# Nanobody substitutions against a Lactobacillaceae DUF6176 family protein

Target, a DUF6176 family protein: MLELEGFPIFSNKIEKAKDWMAFLKTNQKAVNRTLINENMVSEQIFSLTINNTFYLCWYSQQTKPSQPVQQSTDPVDIKHVQFWNECVDNSKPTLKFKLENSFTPT

Starting nanobody (VHH), numbered sequentially along the chain: EVQLQASGGGLVQPGGSLRLSCAASGIDIDLFSMSWYRQAPGKQREVVATIIFRDFITYQDSVEGRFTISRDMAKNTVYLQMNSLKPEDTAVYFCNALGLRRRRDDYWGQGTQVTVSS

Co-folded model of the target and the binder:
Amino acid sequence: MLELEGFPIFSNKIEKAKDWMAFLKTNQKAVNRTLINENMVSEQIFSLTINNTFYLCWYSQQTKPSQPVQQSTDPVDIKHVQFWNECVDNSKPTLKFKLENSFTPT
Amino acid sequence: EVQLQASGGGLVQPGGSLRLSCAASGIDIDLFSMSWYRQAPGKQREVVATIIFRDFITYQDSVEGRFTISRDMAKNTVYLQMNSLKPEDTAVYFCNALGLRRRRDDYWGQGTQVTVSS
Repeated sequence: MLELEGFPIFSNKIEKAKDWMAFLKTNQKAVNRTLINENMVSEQIFSLTINNTFYLCWYSQQTKPSQPVQQSTDPVDIKHVQFWNECVDNSKPTLKFKLENSFTPT
Repeated sequence: EVQLQASGGGLVQPGGSLRLSCAASGIDIDLFSMSWYRQAPGKQREVVATIIFRDFITYQDSVEGRFTISRDMAKNTVYLQMNSLKPEDTAVYFCNALGLRRRRDDYWGQGTQVTVSS
């Protein structure tokens, strides 16, 4: 199952969001471990700015239909939630995407 | 469908106490990061307290020691016990359930007004 959604970042938290992305990159081994525990095949994070709003966009693929995932105590997941709660502007709409087609040659 | 029903707001004097409740249906709160946010007039919405997954709890510095987030798994309900309330705690308080970071299951309750004034 493929998912894509863009989350707006507070204008005064863009540098913190960059610190967040650097944190994930530095901790890639732990991130990959948590993705396995959550039945994730892949996760890519993109950024863009539209109408002066900075977004972080998650593109992800899971091996199973959407389900609530098992609770995590991994420090990387805890830090990720802290960054999310600080940076994401929940008062603005997300960028939502409808999957129109998916083609896989193999 | 997922619903988060926040209640327990009101008018209190400085130094008073309130307990906010967030009753959840359609999700198991044990599988979510549960947070209380607040938004004062003219300010950005901000996180106040979070139970990250089962038992990792964080607070905004300005409320630590005064507010306590907790949950009752049998009632599928999250609480915010607010003690020693100050005028700067005046805000609309929102309950939030955040799923795992990848799926971005992000559910919000309606706000409940807390007003602290003499």

Every structure and binding outcome described here is computed rather than measured.

1. The starting design, as the current lead, receives L31G+R54P+R101K+R104I. L31 in CDR1 rests on target P68, and R54 in CDR2 hydrogen-bonds to target Q71. In CDR3, R101 bonds to target T34, E38 and D77, while R104 grazes target E5. The set likely makes the nanobody a much looser binder than the current lead. No reliable pose emerges, and no single substitution can be blamed.

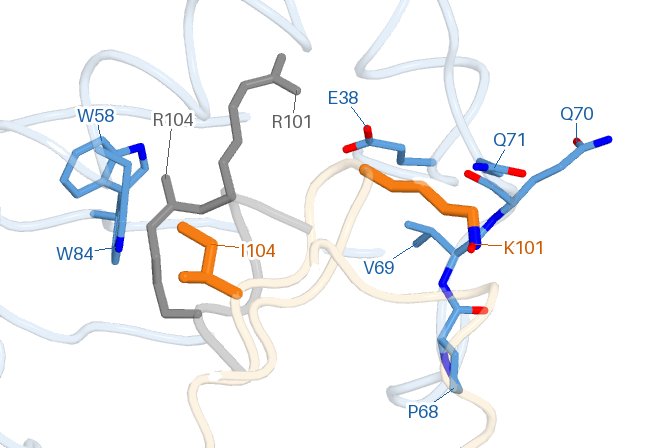
R101K and R104I laid onto the earlier pose near target E38, W58, P68 to Q71 and W84, with old side chains gray, new ones orange and target residues blue. These views use one predicted model apiece and draw its polar contacts as dashes; a bond that most other predictions lack is treated as absent in the text.

2. G99R+D106N alters CDR3, where G99 has no stable contact and D106 brushes target N90. Benchmarked against the current lead, this candidate ranks higher for predicted binding and replaces it. R99 lightly meets target V69, and N106 target W84 and N90. Binder L100 gains target H80, while binder R101 gains target L35 and trades a salt bridge from target E38 to E43. Added positive charge may suit this acidic patch, though neither substitution is tested alone.

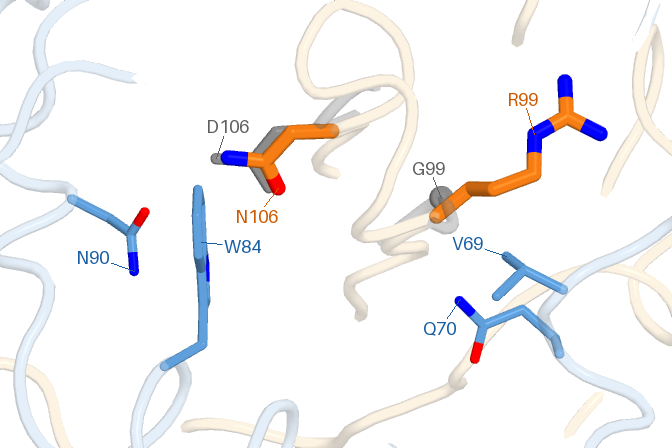
G99R and D106N with target V69, Q70, W84 and N90.

3. L31Y+N106I changes the CDR1 leucine lying against target P68 and the CDR3 asparagine skimming target W84 and N90. Introduce the pair and the result is a steep decline in predicted binding. The candidate cannot be placed with confidence, so contacts offer no explanation, and it is dropped.

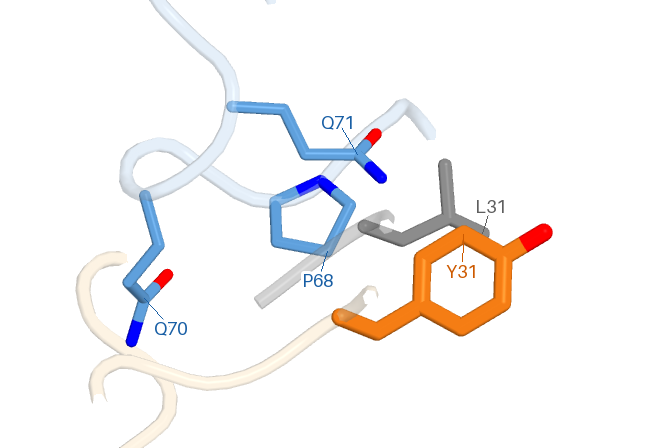
L31Y with target P68, Q70 and Q71.

4. L100E puts an acid in place of the CDR3 leucine nestled against target H80, V81 and W84. With it present, the binder's hold is expected to loosen greatly, so the current lead stays. There is no dependable pose, but burying a carboxylate against this largely nonpolar helix face is probably costly.

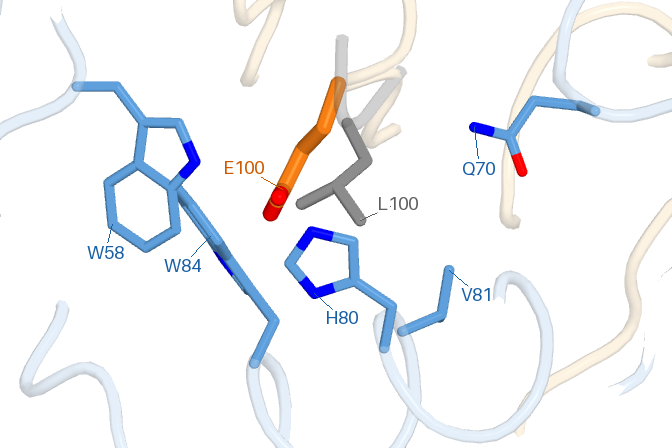
L100E laid onto the earlier pose, with target W58, Q70, H80, V81 and W84.

5. D30S+F32Y+R101K+R102G spans CDR1 and CDR3. Binder D30 grazes target Q71, and binder F32 has no steady partner. Binder R101 hydrogen-bonds to target T34 and H80, lies along L35 and E38, and pairs with E43 and D77; binder R102 bonds to target Q62. The set likely leaves binding neither tighter nor looser, and is not kept. Binder K101 retains target T34, L35, E38 and D77, while binder Y32 and G102 make only faint contacts and S30 no steady one. Neither arginine seems indispensable in this combination.

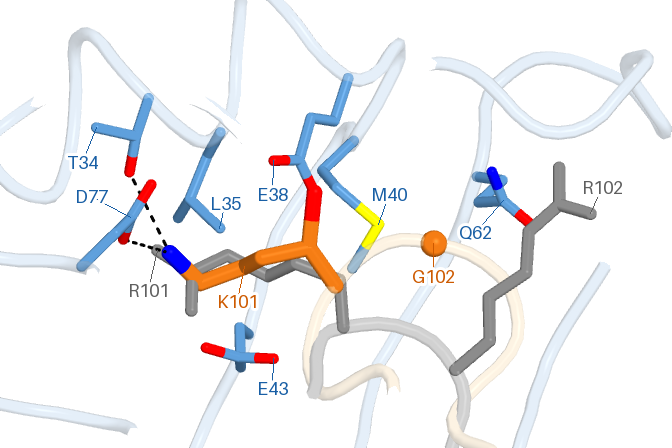
R101K and R102G with target T34, L35, E38, M40, E43, Q62 and D77.

6. F53G removes a CDR2 ring that sits against target Q71, S72 and I78. The candidate ranks above the current lead for predicted binding and takes its place. G53 only brushes target T73, but binder D30 gains a hydrogen bond to target Q70, and binder R99 gains a salt bridge to target E38 and a bond to the V69 backbone. Losing the ring may let the other loops settle closer.

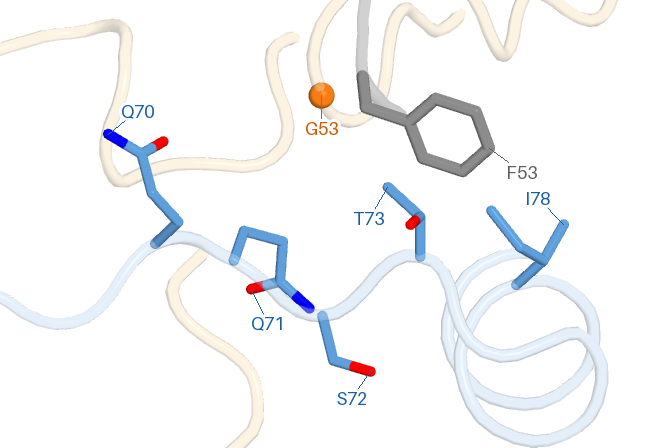
F53G with target Q70 to T73 and I78.

7. R103K shortens a CDR3 residue that lies on target F7, W58 and W84 and forms a salt bridge with target E43. Introduce it and predicted binding improves, giving a new lead. K103 keeps the aromatic contacts without the salt bridge, and binder R102 stops leaning on target Q62. These losses do not explain the gain.

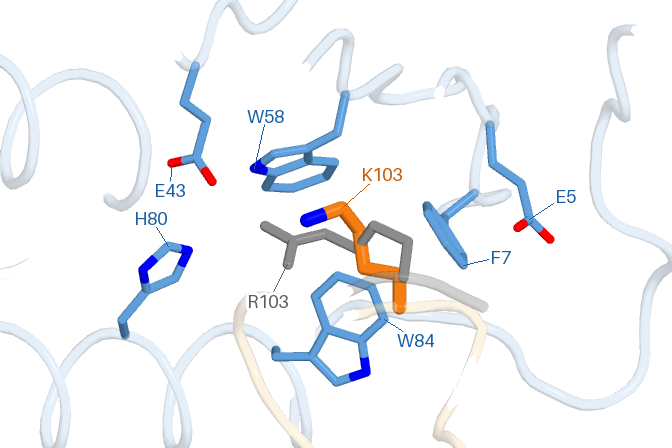
R103K with target E5, F7, E43, W58, H80 and W84.

8. F56S replaces the CDR2 ring touching target T73 and I78 with a small polar group. Provided it is present, the modelled hold tightens, and the substitution is carried forward. S56 still meets target I78. Binder I52 gains target T73, binder T58 hydrogen-bonds to target Q82, and binder L100 exchanges target D77 for W84. As at position 53, less bulk seems to help neighboring residues seat.

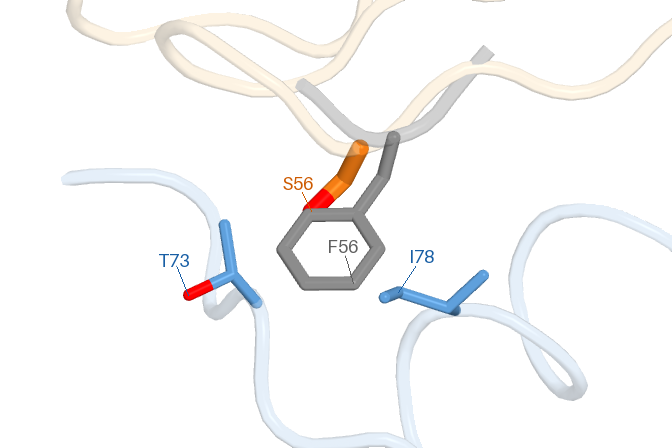
F56S with target T73 and I78.

9. L100N places an amide where the CDR3 leucine contacts target H80, V81 and W84 and bonds through its backbone to target Q71. It likely makes the nanobody a looser binder than the current lead, and is discarded. The backbone bond survives, but the side-chain packing goes, as does a hydrogen bond from binder Q44 to target N12. Together with L100E, this suggests that the site needs a hydrophobic side chain.

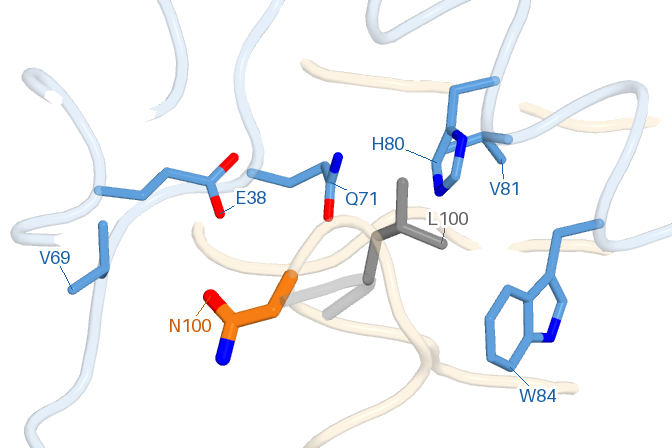
L100N with target E38, V69, Q71, H80, V81 and W84.

10. S33R+R101H changes a CDR1 serine grazing target Q71 and V81, and the CDR3 arginine that contacts target T34, L35 and M40 and pairs with E38, E43 and D77. Against the current lead, the candidate ranks far lower for predicted binding and is set aside. No trustworthy pose results. Short, mostly neutral histidine may miss the acids, or arginine may crowd position 33; the effects cannot be separated.

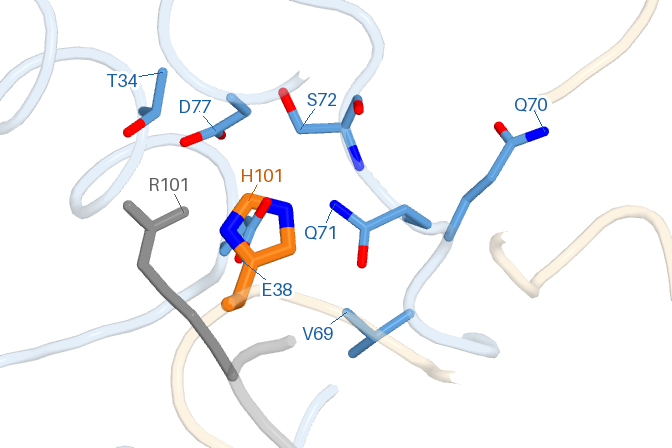
R101H laid onto the earlier pose, with target T34, E38, V69 to S72 and D77.

11. L31R+F32Y alters CDR1, where L31 touches target P68 and Q70 and shares a backbone hydrogen bond with target Q71, which binder F32 just reaches. Introduce both and there is no real shift in predicted binding, so the current lead stands. R31 keeps target P68, Y32 remains marginal, and binder D30 takes over the Q70 packing and Q71 backbone bond. That handover may explain the even result.

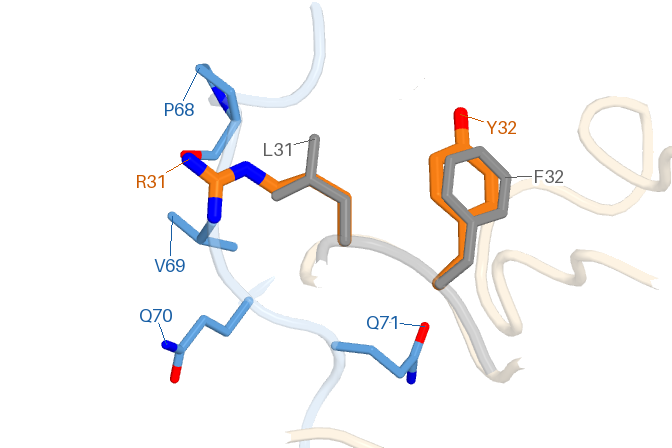
L31R and F32Y with target P68 to Q71.

12. R101K alone replaces the CDR3 arginine held among target T34, L35, M40 and the acids E38, E43 and D77. With it, the hold is predicted to loosen sharply, and the current lead is retained. K101 keeps only target T34, L35 and D77, and binder D30, L31 and T58 lose hydrogen bonds. Lysine probably cannot span the acids as arginine's broad tip does, although candidate 5 suggests that accompanying changes can offset this.

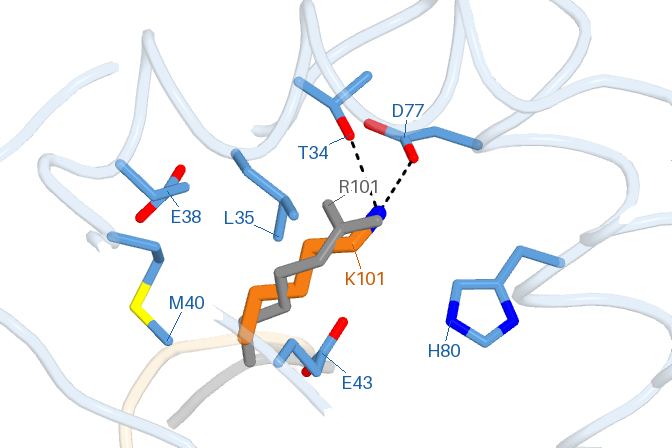
R101K with target T34, L35, E38, M40, E43, D77 and H80.

13. F32Y+R104I changes a CDR1 ring skimming target Q71 and a CDR3 arginine with no lasting contact. The pair likely makes a far looser binder than the current lead, and is not adopted. I104 lands on target F7, W58 and W84, while binder D30 and L31 lose backbone bonds to target Q70 and Q71. Reaching the aromatic patch, which binder K103 occupies in candidate 7, may strain this version of CDR3.

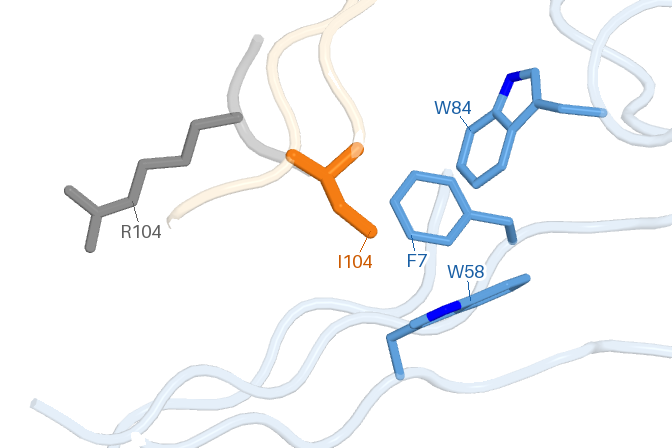
R104I with target F7, W58 and W84, the old binder laid onto the new pose.

14. R102G strips away the CDR3 side chain resting on target P65. Compared with the current lead, the candidate ranks much lower for predicted binding and is dropped. G102 makes only glancing contact with target M40, S60 and Q62. Binder R99 gains a salt bridge to target E38, but CDR1 again loses its backbone bonds to target Q70 and Q71, suggesting a disturbance that spreads beyond CDR3.

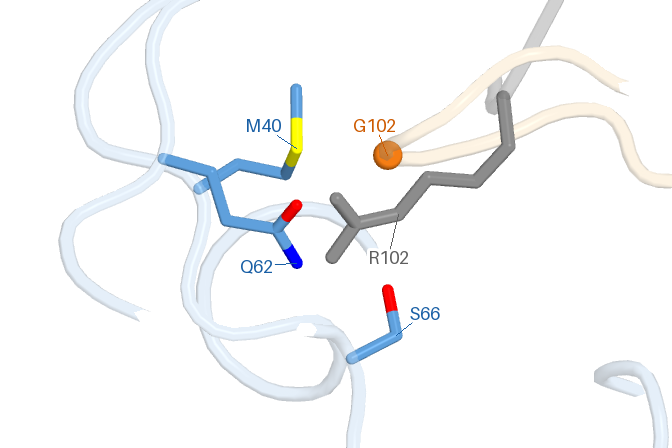
R102G with target M40, Q62 and S66, the old binder laid onto the new pose.

15. L31R+R101K+R102G+R104I replaces the CDR1 leucine on target P68, Q70 and Q71, along with three CDR3 arginines: R101 among the target's acids, R102 on target P65, and the unengaged R104. Introduce them together and predicted binding improves, making this the current lead. I104 covers target F7, W58 and W84, and K101 lies along target T34, L35 and E38 while pairing with D77. R31 keeps target P68, and binder D30 bonds backbone to backbone with target Q71. R101K and R102G each fare badly alone, so the effects are not additive. Glycine at 102 may give the loop freedom to seat both K101 and I104, though no candidate isolates that role.

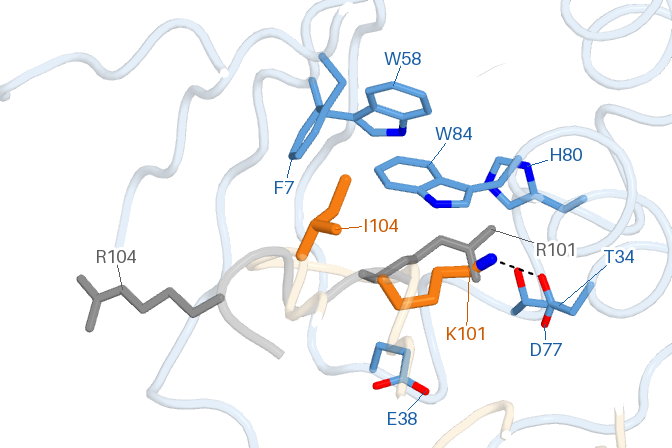
R101K and R104I with target F7, T34, E38, W58, D77, H80 and W84.

16. T50M replaces the CDR2 threonine that hydrogen-bonds to target N85. Provided methionine is there, the modelled hold loosens greatly, so threonine stays. M50 presses against target Q82 and N85 without the bond, binder D30 loses its backbone link to target Q71, and binder S33 leaves target V81. The longer side chain probably both sacrifices a polar anchor and pushes CDR1 out of place.

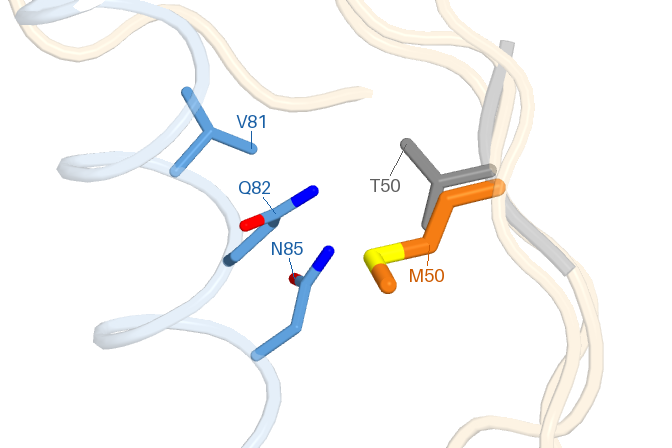
T50M with target V81, Q82 and N85.

17. S33I enlarges the CDR1 serine sitting against target V81. It likely makes the nanobody a looser binder than the current lead, and is not kept. I33 still meets that valine, but binder I52, T58 and R99 lose their respective contacts with target Q71, Q82 and E38. The branched side chain may prop the surfaces apart.

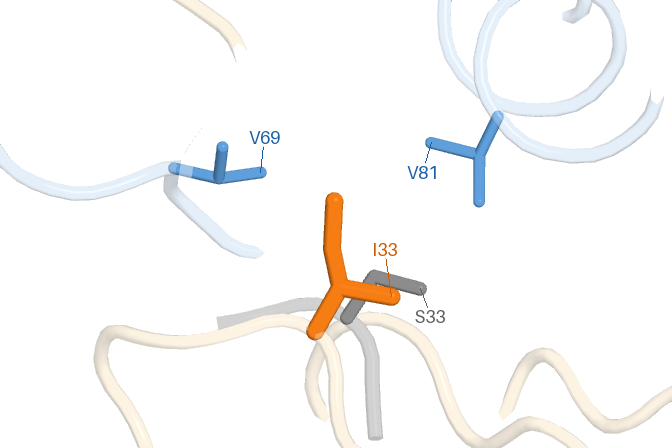
S33I with target V69 and V81.

18. I52Q puts a polar residue where the CDR2 isoleucine meets target Q71, I78 and V81. Benchmarked against the current lead, it ranks about equally for predicted binding, and isoleucine remains. Q52 keeps the same partners, and binder S33 adds a backbone bond to target Q71. Filling this space may matter more than being strictly nonpolar.

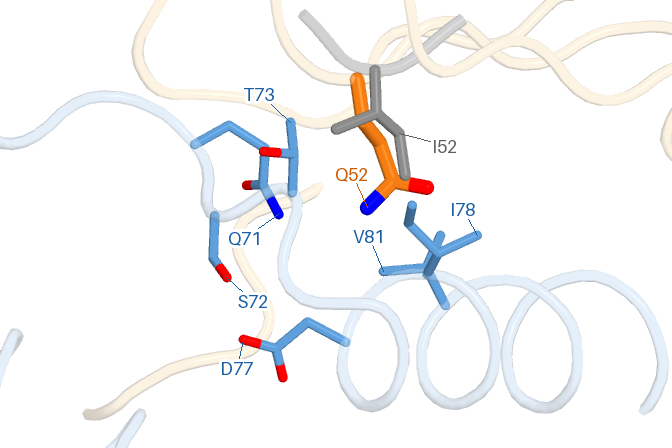
I52Q with target Q71 to T73, D77, I78 and V81.

19. L98V trims the CDR3 leucine lying against target W84. Introduce it and predicted binding stays about level, leaving the current lead in place. V98 still reaches the tryptophan, although binder K101 loses its packing against target T34 and L35. A smaller hydrophobic side chain appears sufficient here.

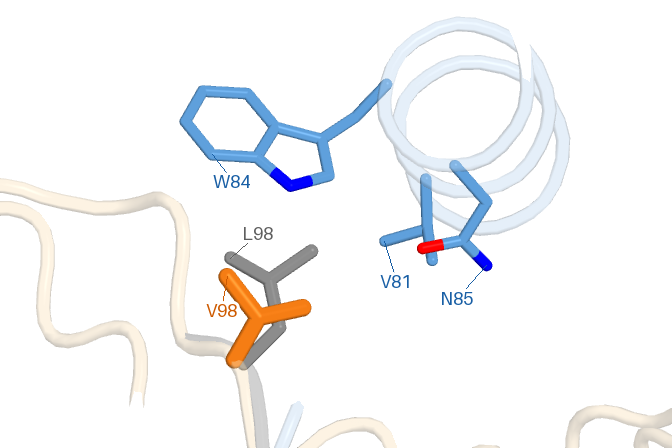
L98V with target V81, W84 and N85.

The best design overall is candidate 15, which differs from the start by L31R+F53G+F56S+G99R+R101K+R102G+R103K+R104I+D106N. It is predicted to bind far better than the starting nanobody, with a confidently modelled interface.

Final sequence: EVQLQASGGGLVQPGGSLRLSCAASGIDIDRFSMSWYRQAPGKQREVVATIIGRDSITYQDSVEGRFTISRDMAKNTVYLQMNSLKPEDTAVYFCNALRLKGKIDNYWGQGTQVTVSS

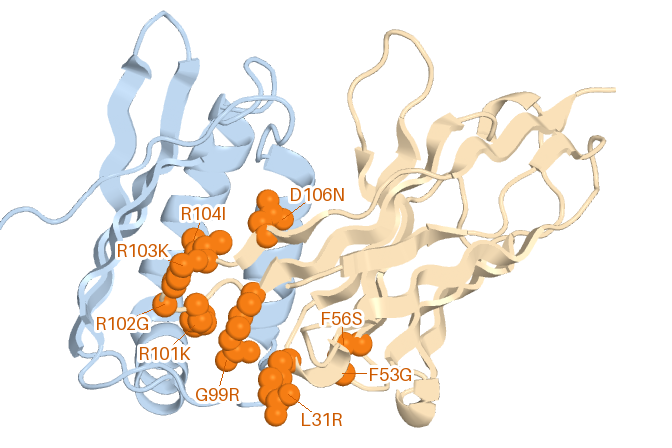
The whole final complex, with the target pale blue, the binder pale orange and side chains that differ from the start as orange spheres.

The predictions favor a CDR3 that combines hydrophobic packing with well-placed positive charge. Binder L100 covers target H80, V81 and W84, leucine or valine at binder 98 meets target W84, and binder I104 covers the target's aromatic patch of F7, W58 and W84. Alongside them, binder R99 and K101 pair with target E38 and D77. Binder K101, G102 and I104 are favored as a group, introduced with R31; where binder R102 remains, arginine is preferred at 101.

Around this core, the models favor small residues at binder 53 and 56, serine at 33, and a medium-sized isoleucine or glutamine at 52. Hydroxyl groups on binder Y37 and T50 bond to target N85, and that of binder T58 to target Q82. Binder D30 holds the target loop at Q70 and Q71, while binder N106 and W108 meet target N90. The predictions argue against polar or acidic residues at binder 100, bulk at 33 or 50, phenylalanine at 53 or 56, and making the coupled substitutions at 101, 102 and 104 piecemeal.